# A nanobody against a DUF6922 domain

The binder covered a mostly helical surface on a DUF6922 domain-containing protein from the Microgenomates group. Aromatic and aliphatic side chains lined this surface, with lysines and arginines among them. All structures and binding effects were evaluated computationally, and none was measured.

Target sequence: MGMVPKRLQAVLWSVGTDKLDLQRDKDYIIHQILAYGRWEDIKWLFSTYGMSQVKDVFVKHPAKDYYPAGFKFVSKILLRVGDALDFQKYDRFAPRVIG

Starting nanobody: EVQLVESGGGLVQPGGSLRLSCTASGMTSDDYVLGWYRQAPGNQRELAATIMFNDFTNYADSVKGRFTISRDKNTVYLQMNSLKPEDTAVYYCHLAKYLHTRENYEYWGQGTQVTVSS

Numbering ran sequentially along each chain rather than by an antibody scheme, and every mutated position belonged to the binder.

## Across the three binding loops

The first design changed D to S at position 30, T to D at 50, F to E at 56 and Y to D at 105. D30 had a backbone hydrogen bond to target W39 and a salt bridge to target K43. T50 grazed target R80, while F56 and Y105 lay against target F46 and F73. As a result of these mutations, predicted affinity fell sharply. No reliable pose emerged, perhaps because two aromatic contacts had been traded for charges.

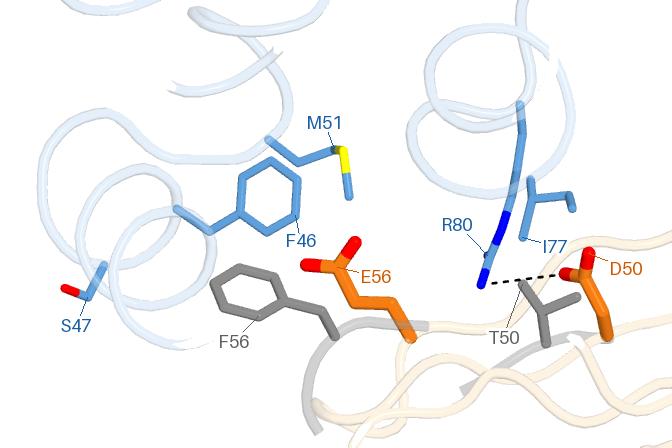
F56E and T50D near target F46 and R80, with old side chains gray, new ones orange and target residues blue. Each close-up shows one of several predicted models, with close polar atoms joined by dashes; some don't hold up in repeat predictions, and the text doesn't count them.

Next came D to Y at position 30, D to V at 31, V to W at 33 and M to I at 52. Both aspartates had met target W39, while V33 touched target I77 and M52 touched target F46. The prediction was a steep decline from the best design so far, still the starting one. The pose was uncertain; tryptophan may have crowded a site that fitted valine.

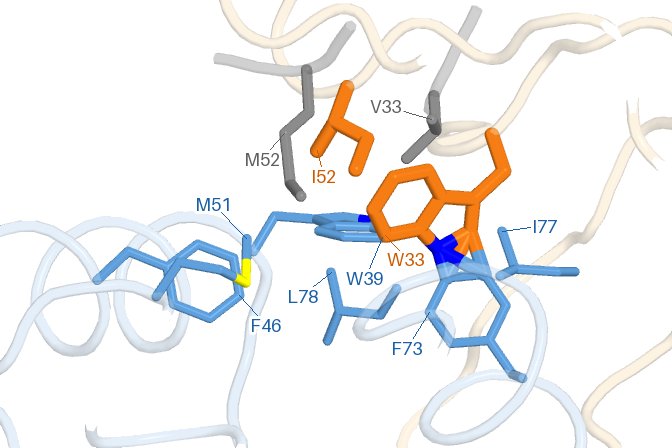
V33W and M52I near target F46, I77 and L78.

Another design examined V to T at position 33, F to N at 56, N to L at 58 and H to Y at 94. V33, F56 and N58 had rested on target I77, F46 and R80, respectively, and H94 brushed I77. Modelled binding was greatly diminished. No dependable complex formed, possibly because two hydrophobic contacts had turned polar.

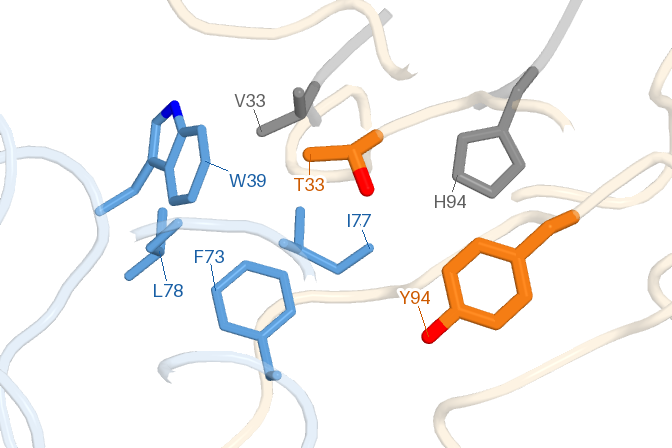
V33T and H94Y near target F73 and I77.

## The surface around target W39

Y to E at position 98 altered a CDR3 residue that hydrogen-bonded to the backbone of target G37 and lay against target R38, W39, I42 and F73. The swap left a much weaker predicted binder. Glutamate kept only F73, although binder H100 picked up a bond to G37. A short, charged side chain probably could not fill this largely hydrophobic site.

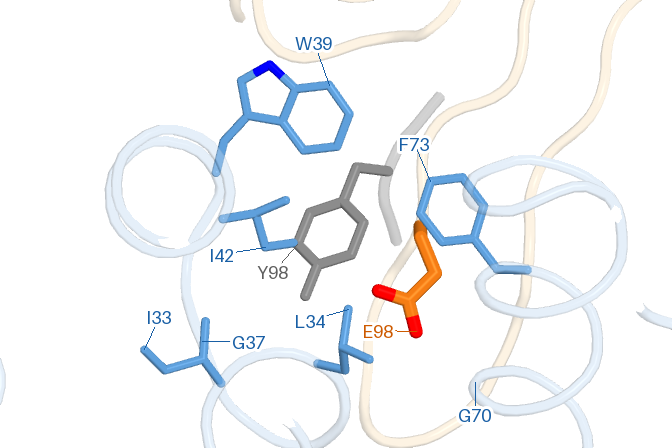
Y98E near target G37, W39, I42 and F73.

Y to S at position 98 came with M to R at 52, N to L at 54 and K to M at 97. Besides the tyrosine's contacts, M52 had touched target F46, N54 had hydrogen-bonded to target S47, and K97 had skimmed target F73. Computed affinity dropped steeply, with no trustworthy pose. Losing the ring was a plausible cause, though it was not isolated here.

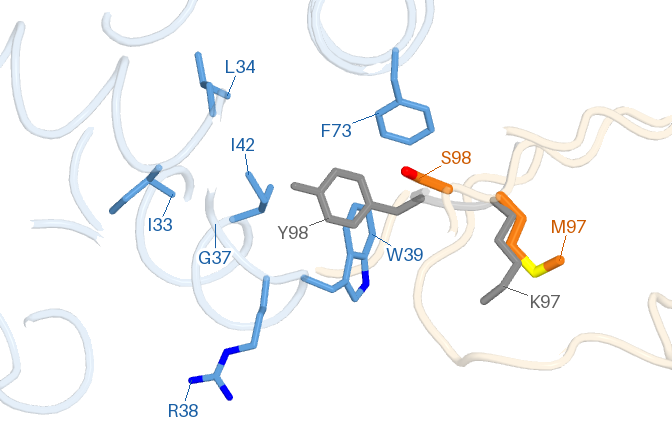
Y98S and K97M, laid onto the earlier design's pose, near target W39 and F73.

D to F at position 31 and R to L at 102 replaced residues that lay on target W39 and grazed target A69, respectively. Predicted affinity ranked far below the best design so far. Both contacts persisted, but binder F53 lost target I42 and binder E106 lost its salt bridge to target K76, suggesting a shifted fit.

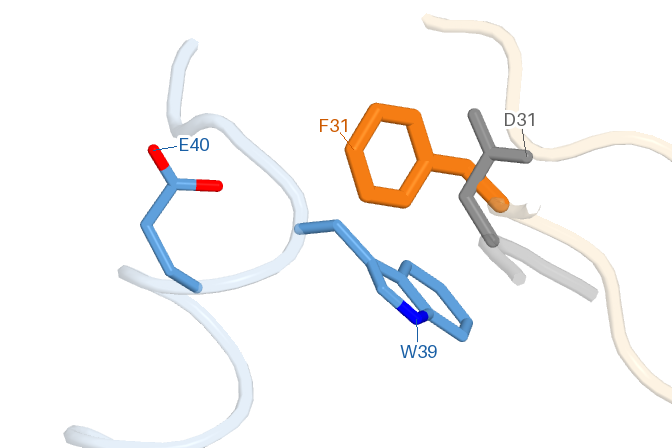
D31F beside target W39 and E40.

F to Y at position 53 added a hydroxyl to a CDR2 ring nestled among target W39, I42, K43 and F46. Modelled binding was diminished. Tyrosine retained only K43, and the E106 salt bridge again disappeared. The hydrophobic pocket likely had no room or partner for the hydroxyl.

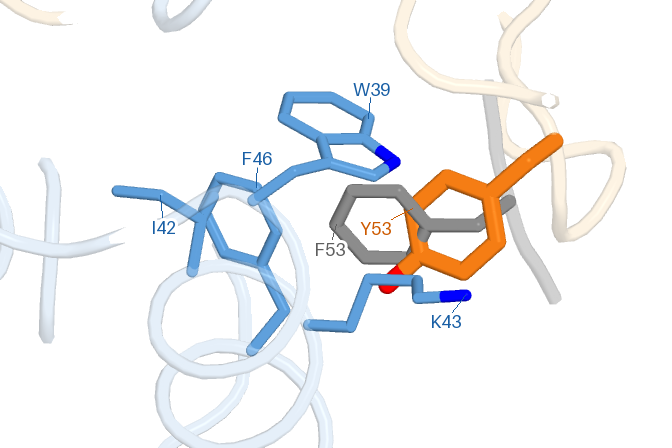
F53Y among target W39, I42, K43 and F46.

## The flanks near target F73 and R80

One design combined D to N at position 31, N to Q at 58, R to T at 102 and N to F at 104. The first three had touched target W39, R80 and, faintly, A69; N104 had no steady partner. These swaps gave a stronger predicted binder, which became the best design so far.

N31 stayed on W39, while the longer Q58 also reached target M51 and hydrogen-bonded to the backbone of target L78. T102 met target Y67, F104 covered target K72 and F73, and binder T101 gained a backbone hydrogen bond with target G70. Broader coverage probably helped, but no single mutation could be credited.

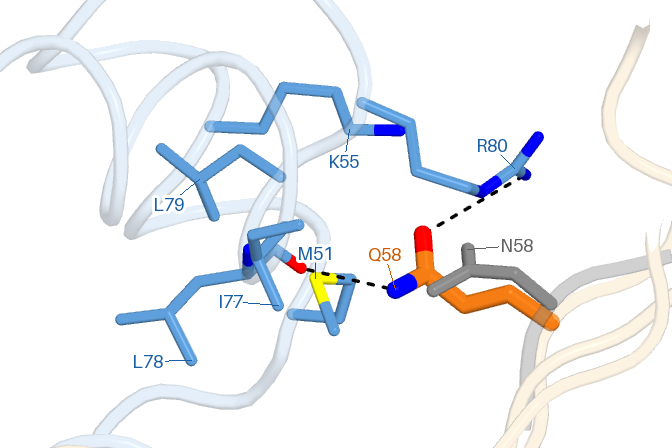
N58Q near target M51, L78 and R80.

On this new background came N to L at position 31 and V to T at 33. Both residues had touched target W39, and V33 also met target I77. Predicted affinity decreased sharply. Those contacts survived, but binder Y98 lost target G37 and I42, so the changes in CDR1 may have unsettled CDR3.

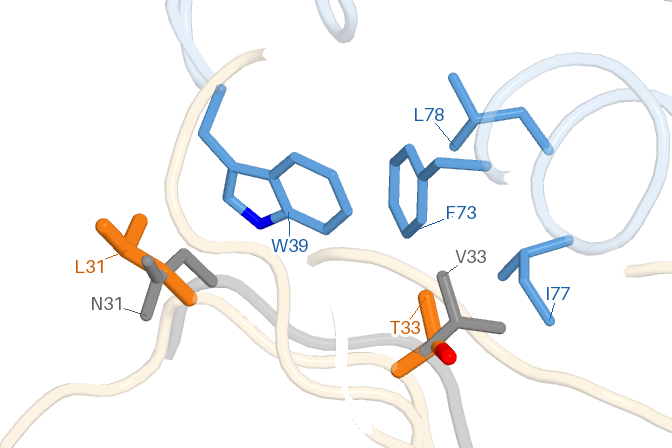
V33T and N31L near target W39 and I77.

V to E at position 33 changed the same valine, between target W39 and I77, on its own. The forecast was a large decline from the best design so far. No credible pose remained, probably because burying a carboxylate between hydrophobic side chains is costly.

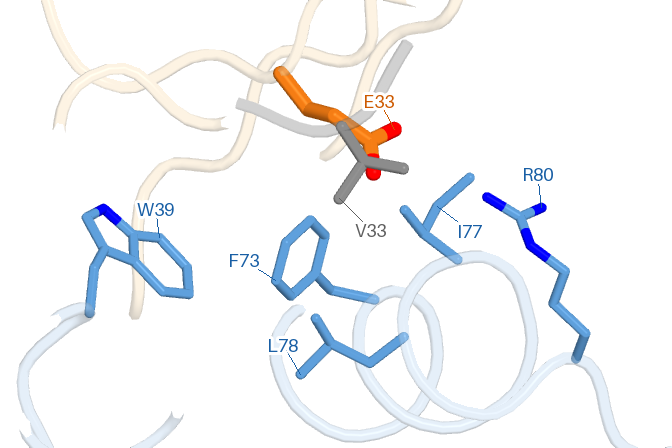
V33E near target W39 and I77.

The next design examined F to W at position 56, which had rested on target F46, and Y to L at 59, which had no stable contact. Computed binding weakened. W56 kept F46 and a few contacts appeared elsewhere, but the hydrogen bonds from binder D30 to target W39 and binder Y98 to target G37 vanished. Either mutation might have shifted the binder.

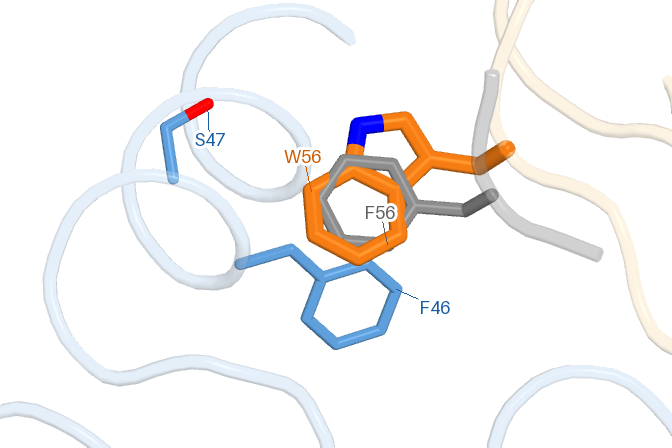
F56W beside target F46 and S47.

## Target G70, S47 and their neighbours

T to S at position 101 removed a methyl group from a residue that touched target A35 and Y36 and bonded, backbone to backbone, with target G70. The swap left a stronger predicted binder and was carried forward. Serine kept the hydrogen bond but made fewer packing contacts, so the contacts did not explain the gain.

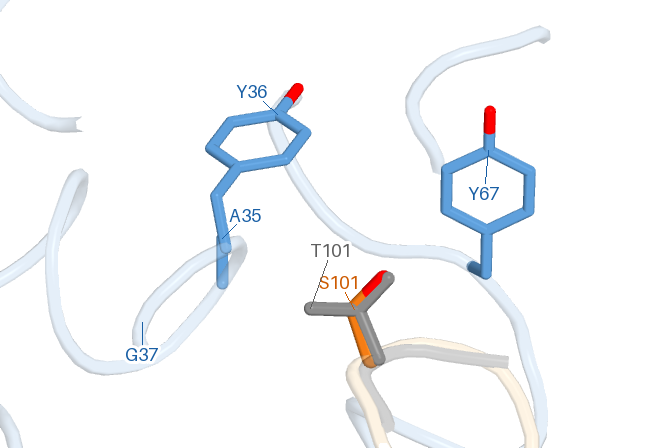
T101S near target A35, Y36 and Y67.

N to F at position 54 and H to S at 100 changed two residues that, by then, had no steady target contact. As a result, predicted affinity increased, and this became the best design so far. F54 settled against target K43 and S47, while S100 stayed unengaged. The ring may have helped by covering the lysine's aliphatic stem, though neither mutation was tested alone.

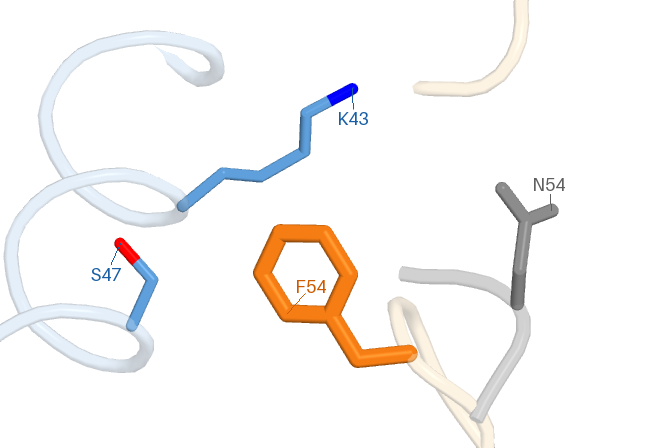
N54F beside target K43 and S47.

## The aromatic contacts of CDR2 and CDR3

F to W at position 104 enlarged a ring lying on target A69, K72 and F73. Predicted affinity showed little departure from the best design so far, so phenylalanine stayed. Tryptophan added target I77 and a hydrogen bond to the A69 backbone, while binder M52 lost target L78. Gains and losses may have cancelled.

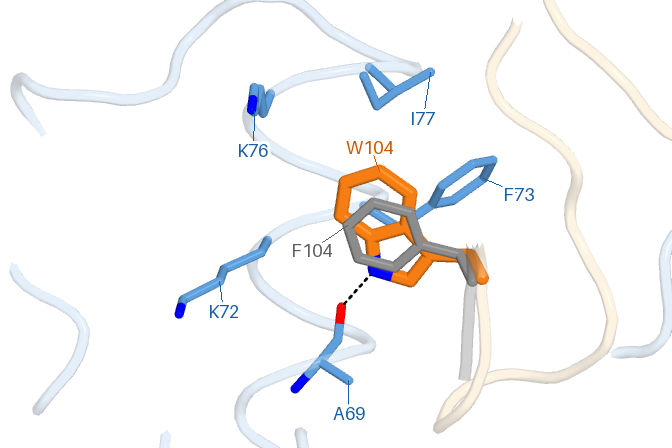
F104W near target A69, K72, F73 and I77.

Another design examined F to I at position 56, Y to W at 98, S to P at 101 and E to G at 103. F56 had touched target F46 and M51, and Y98 had spanned target G37 to F73. S101 had met target Y36 and G70, while E103 grazed target A69. Modelled binding was essentially unaffected, and the set was not kept. I56 held F46, W98 filled the tyrosine's site without its hydrogen bond, and P101 preserved the G70 bond. Retaining hydrophobic bulk apparently sufficed.

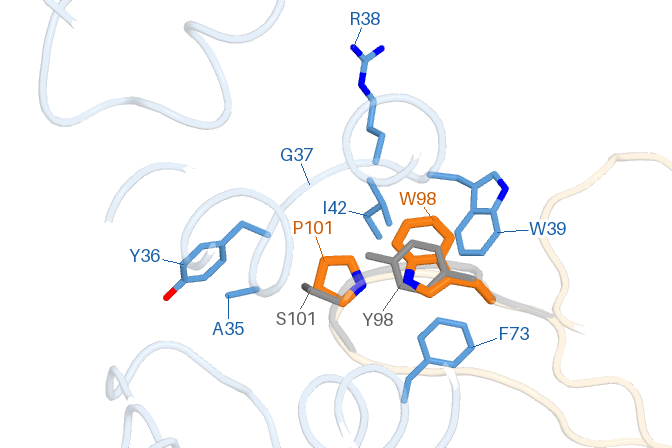
Y98W and S101P near target Y36, G37, W39 and F73.

Next were F to I at position 53, F to L at 54, Y to F at 98 and T to S at 102. F53 had occupied the pocket by target W39, F54 had covered target K43 and S47, Y98 had bonded to target G37, and T102 had touched target Y67. The swaps left a weaker predicted binder. I53 lost target L78, L54 traded K43 for target F46, and F98 lacked the hydrogen bond, while S102 kept Y67. Several small losses may have added up.

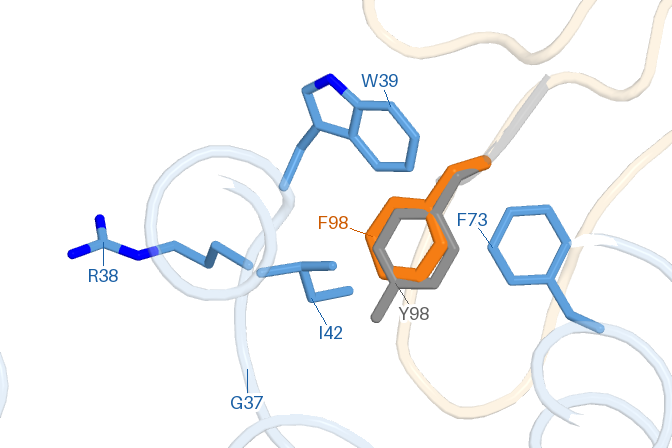
Y98F near target G37, W39, I42 and F73.

D to S at position 30 accompanied F to Y at 54, Y to H at 98 and F to L at 104. D30 had bonded to target W39 and K43, F54 lay on K43 and target S47, and Y98 and F104 shared target F73. Computed affinity fell steeply. S30 and Y54 had no lasting contacts, H98 kept only F73, and L104 exchanged target A69 for I77. The smaller, more polar histidine resembled glutamate at 98 and was a likely contributor.

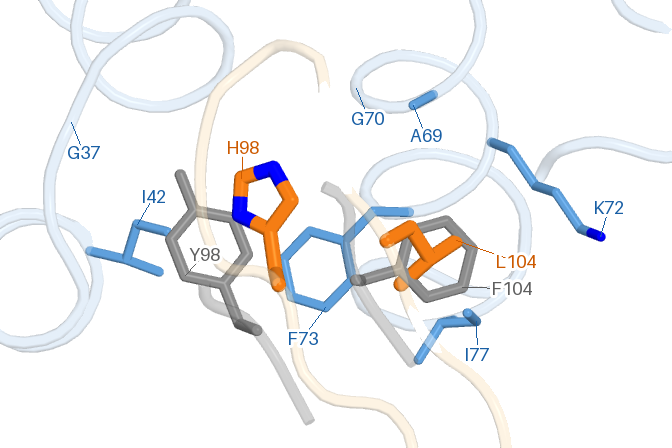
F104L and Y98H near target G37, I42, K72 and F73.

## The edges at target Y67 and E40

T to S at position 102, against target Y67, was then tested alone. Predicted affinity stayed about level with the best design so far, which was retained. Serine kept the contact, suggesting that the methyl group mattered little and that the earlier decline involving this mutation arose elsewhere.

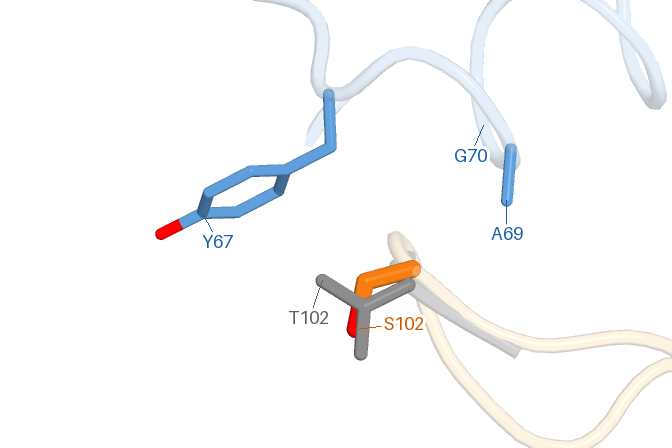
T102S near target Y67, A69 and G70.

D to Q at position 30 was examined with F to W at 104. D30 had bonded to target W39 and K43 while sitting near the like charge of target E40; F104 lay on target A69, K72 and F73. Modelled binding barely changed, and neither mutation was kept. W104 behaved as before, and Q30 retained the backbone bond to W39. Losing the salt bridge may have been offset by relieving the repulsion.

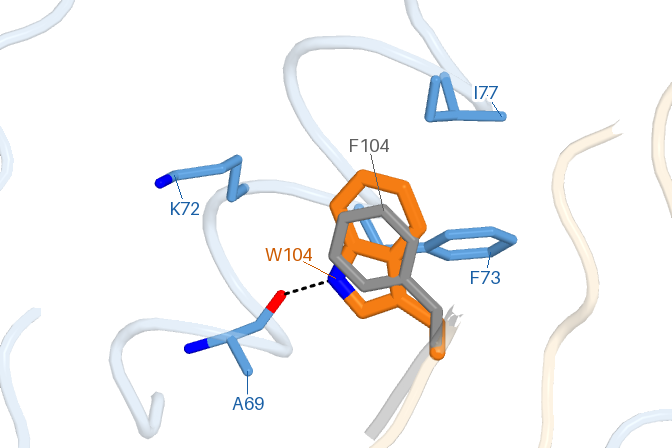
F104W near target A69, K72, F73 and I77.

## What the predictions favored

The best design overall carried D31N, N54F, N58Q, H100S, T101S, R102T and N104F. Its predicted binding was far better than the starting nanobody's, and its interface was modelled with confidence.

Best sequence: EVQLVESGGGLVQPGGSLRLSCTASGMTSDNYVLGWYRQAPGNQRELAATIMFFDFTQYADSVKGRFTISRDKNTVYLQMNSLKPEDTAVYYCHLAKYLSSTEFYEYWGQGTQVTVSS

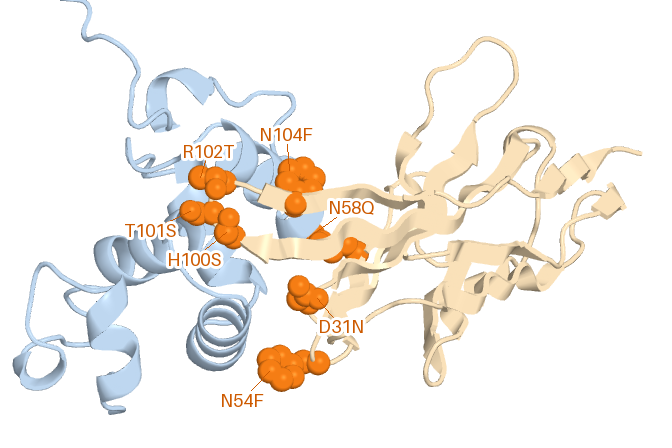
The whole final complex, with the target pale blue, the binder pale orange and side chains that differ from the start as orange spheres.

The predictions favored a hydrophobic core built on three binder positions. Position 98 needed a large aromatic, tyrosine or possibly tryptophan, against target W39, I42 and F73. Position 53 preferred phenylalanine in the pocket between target W39 and F46, and position 33 preferred valine against target I77.

Around that core, the favored designs had hydrophobic side chains at 52 and 56 on target F46, phenylalanine at 54 on target K43, and an aromatic at 104 on target K72 and F73. Glutamine at 58 reached the backbone of target L78. Small residues suited 101 and 102, with the backbone of 101 bonding to target G70. Most of these outer preferences came from combined mutations and were less certain.

The clearest things to avoid were a negative charge at 33 or 98 and a hydroxyl on the ring at 53. Designs with hydrophobic residues at 31, polar ones at 56, or serine or histidine at 98 also fared poorly in the predictions, though always alongside other mutations.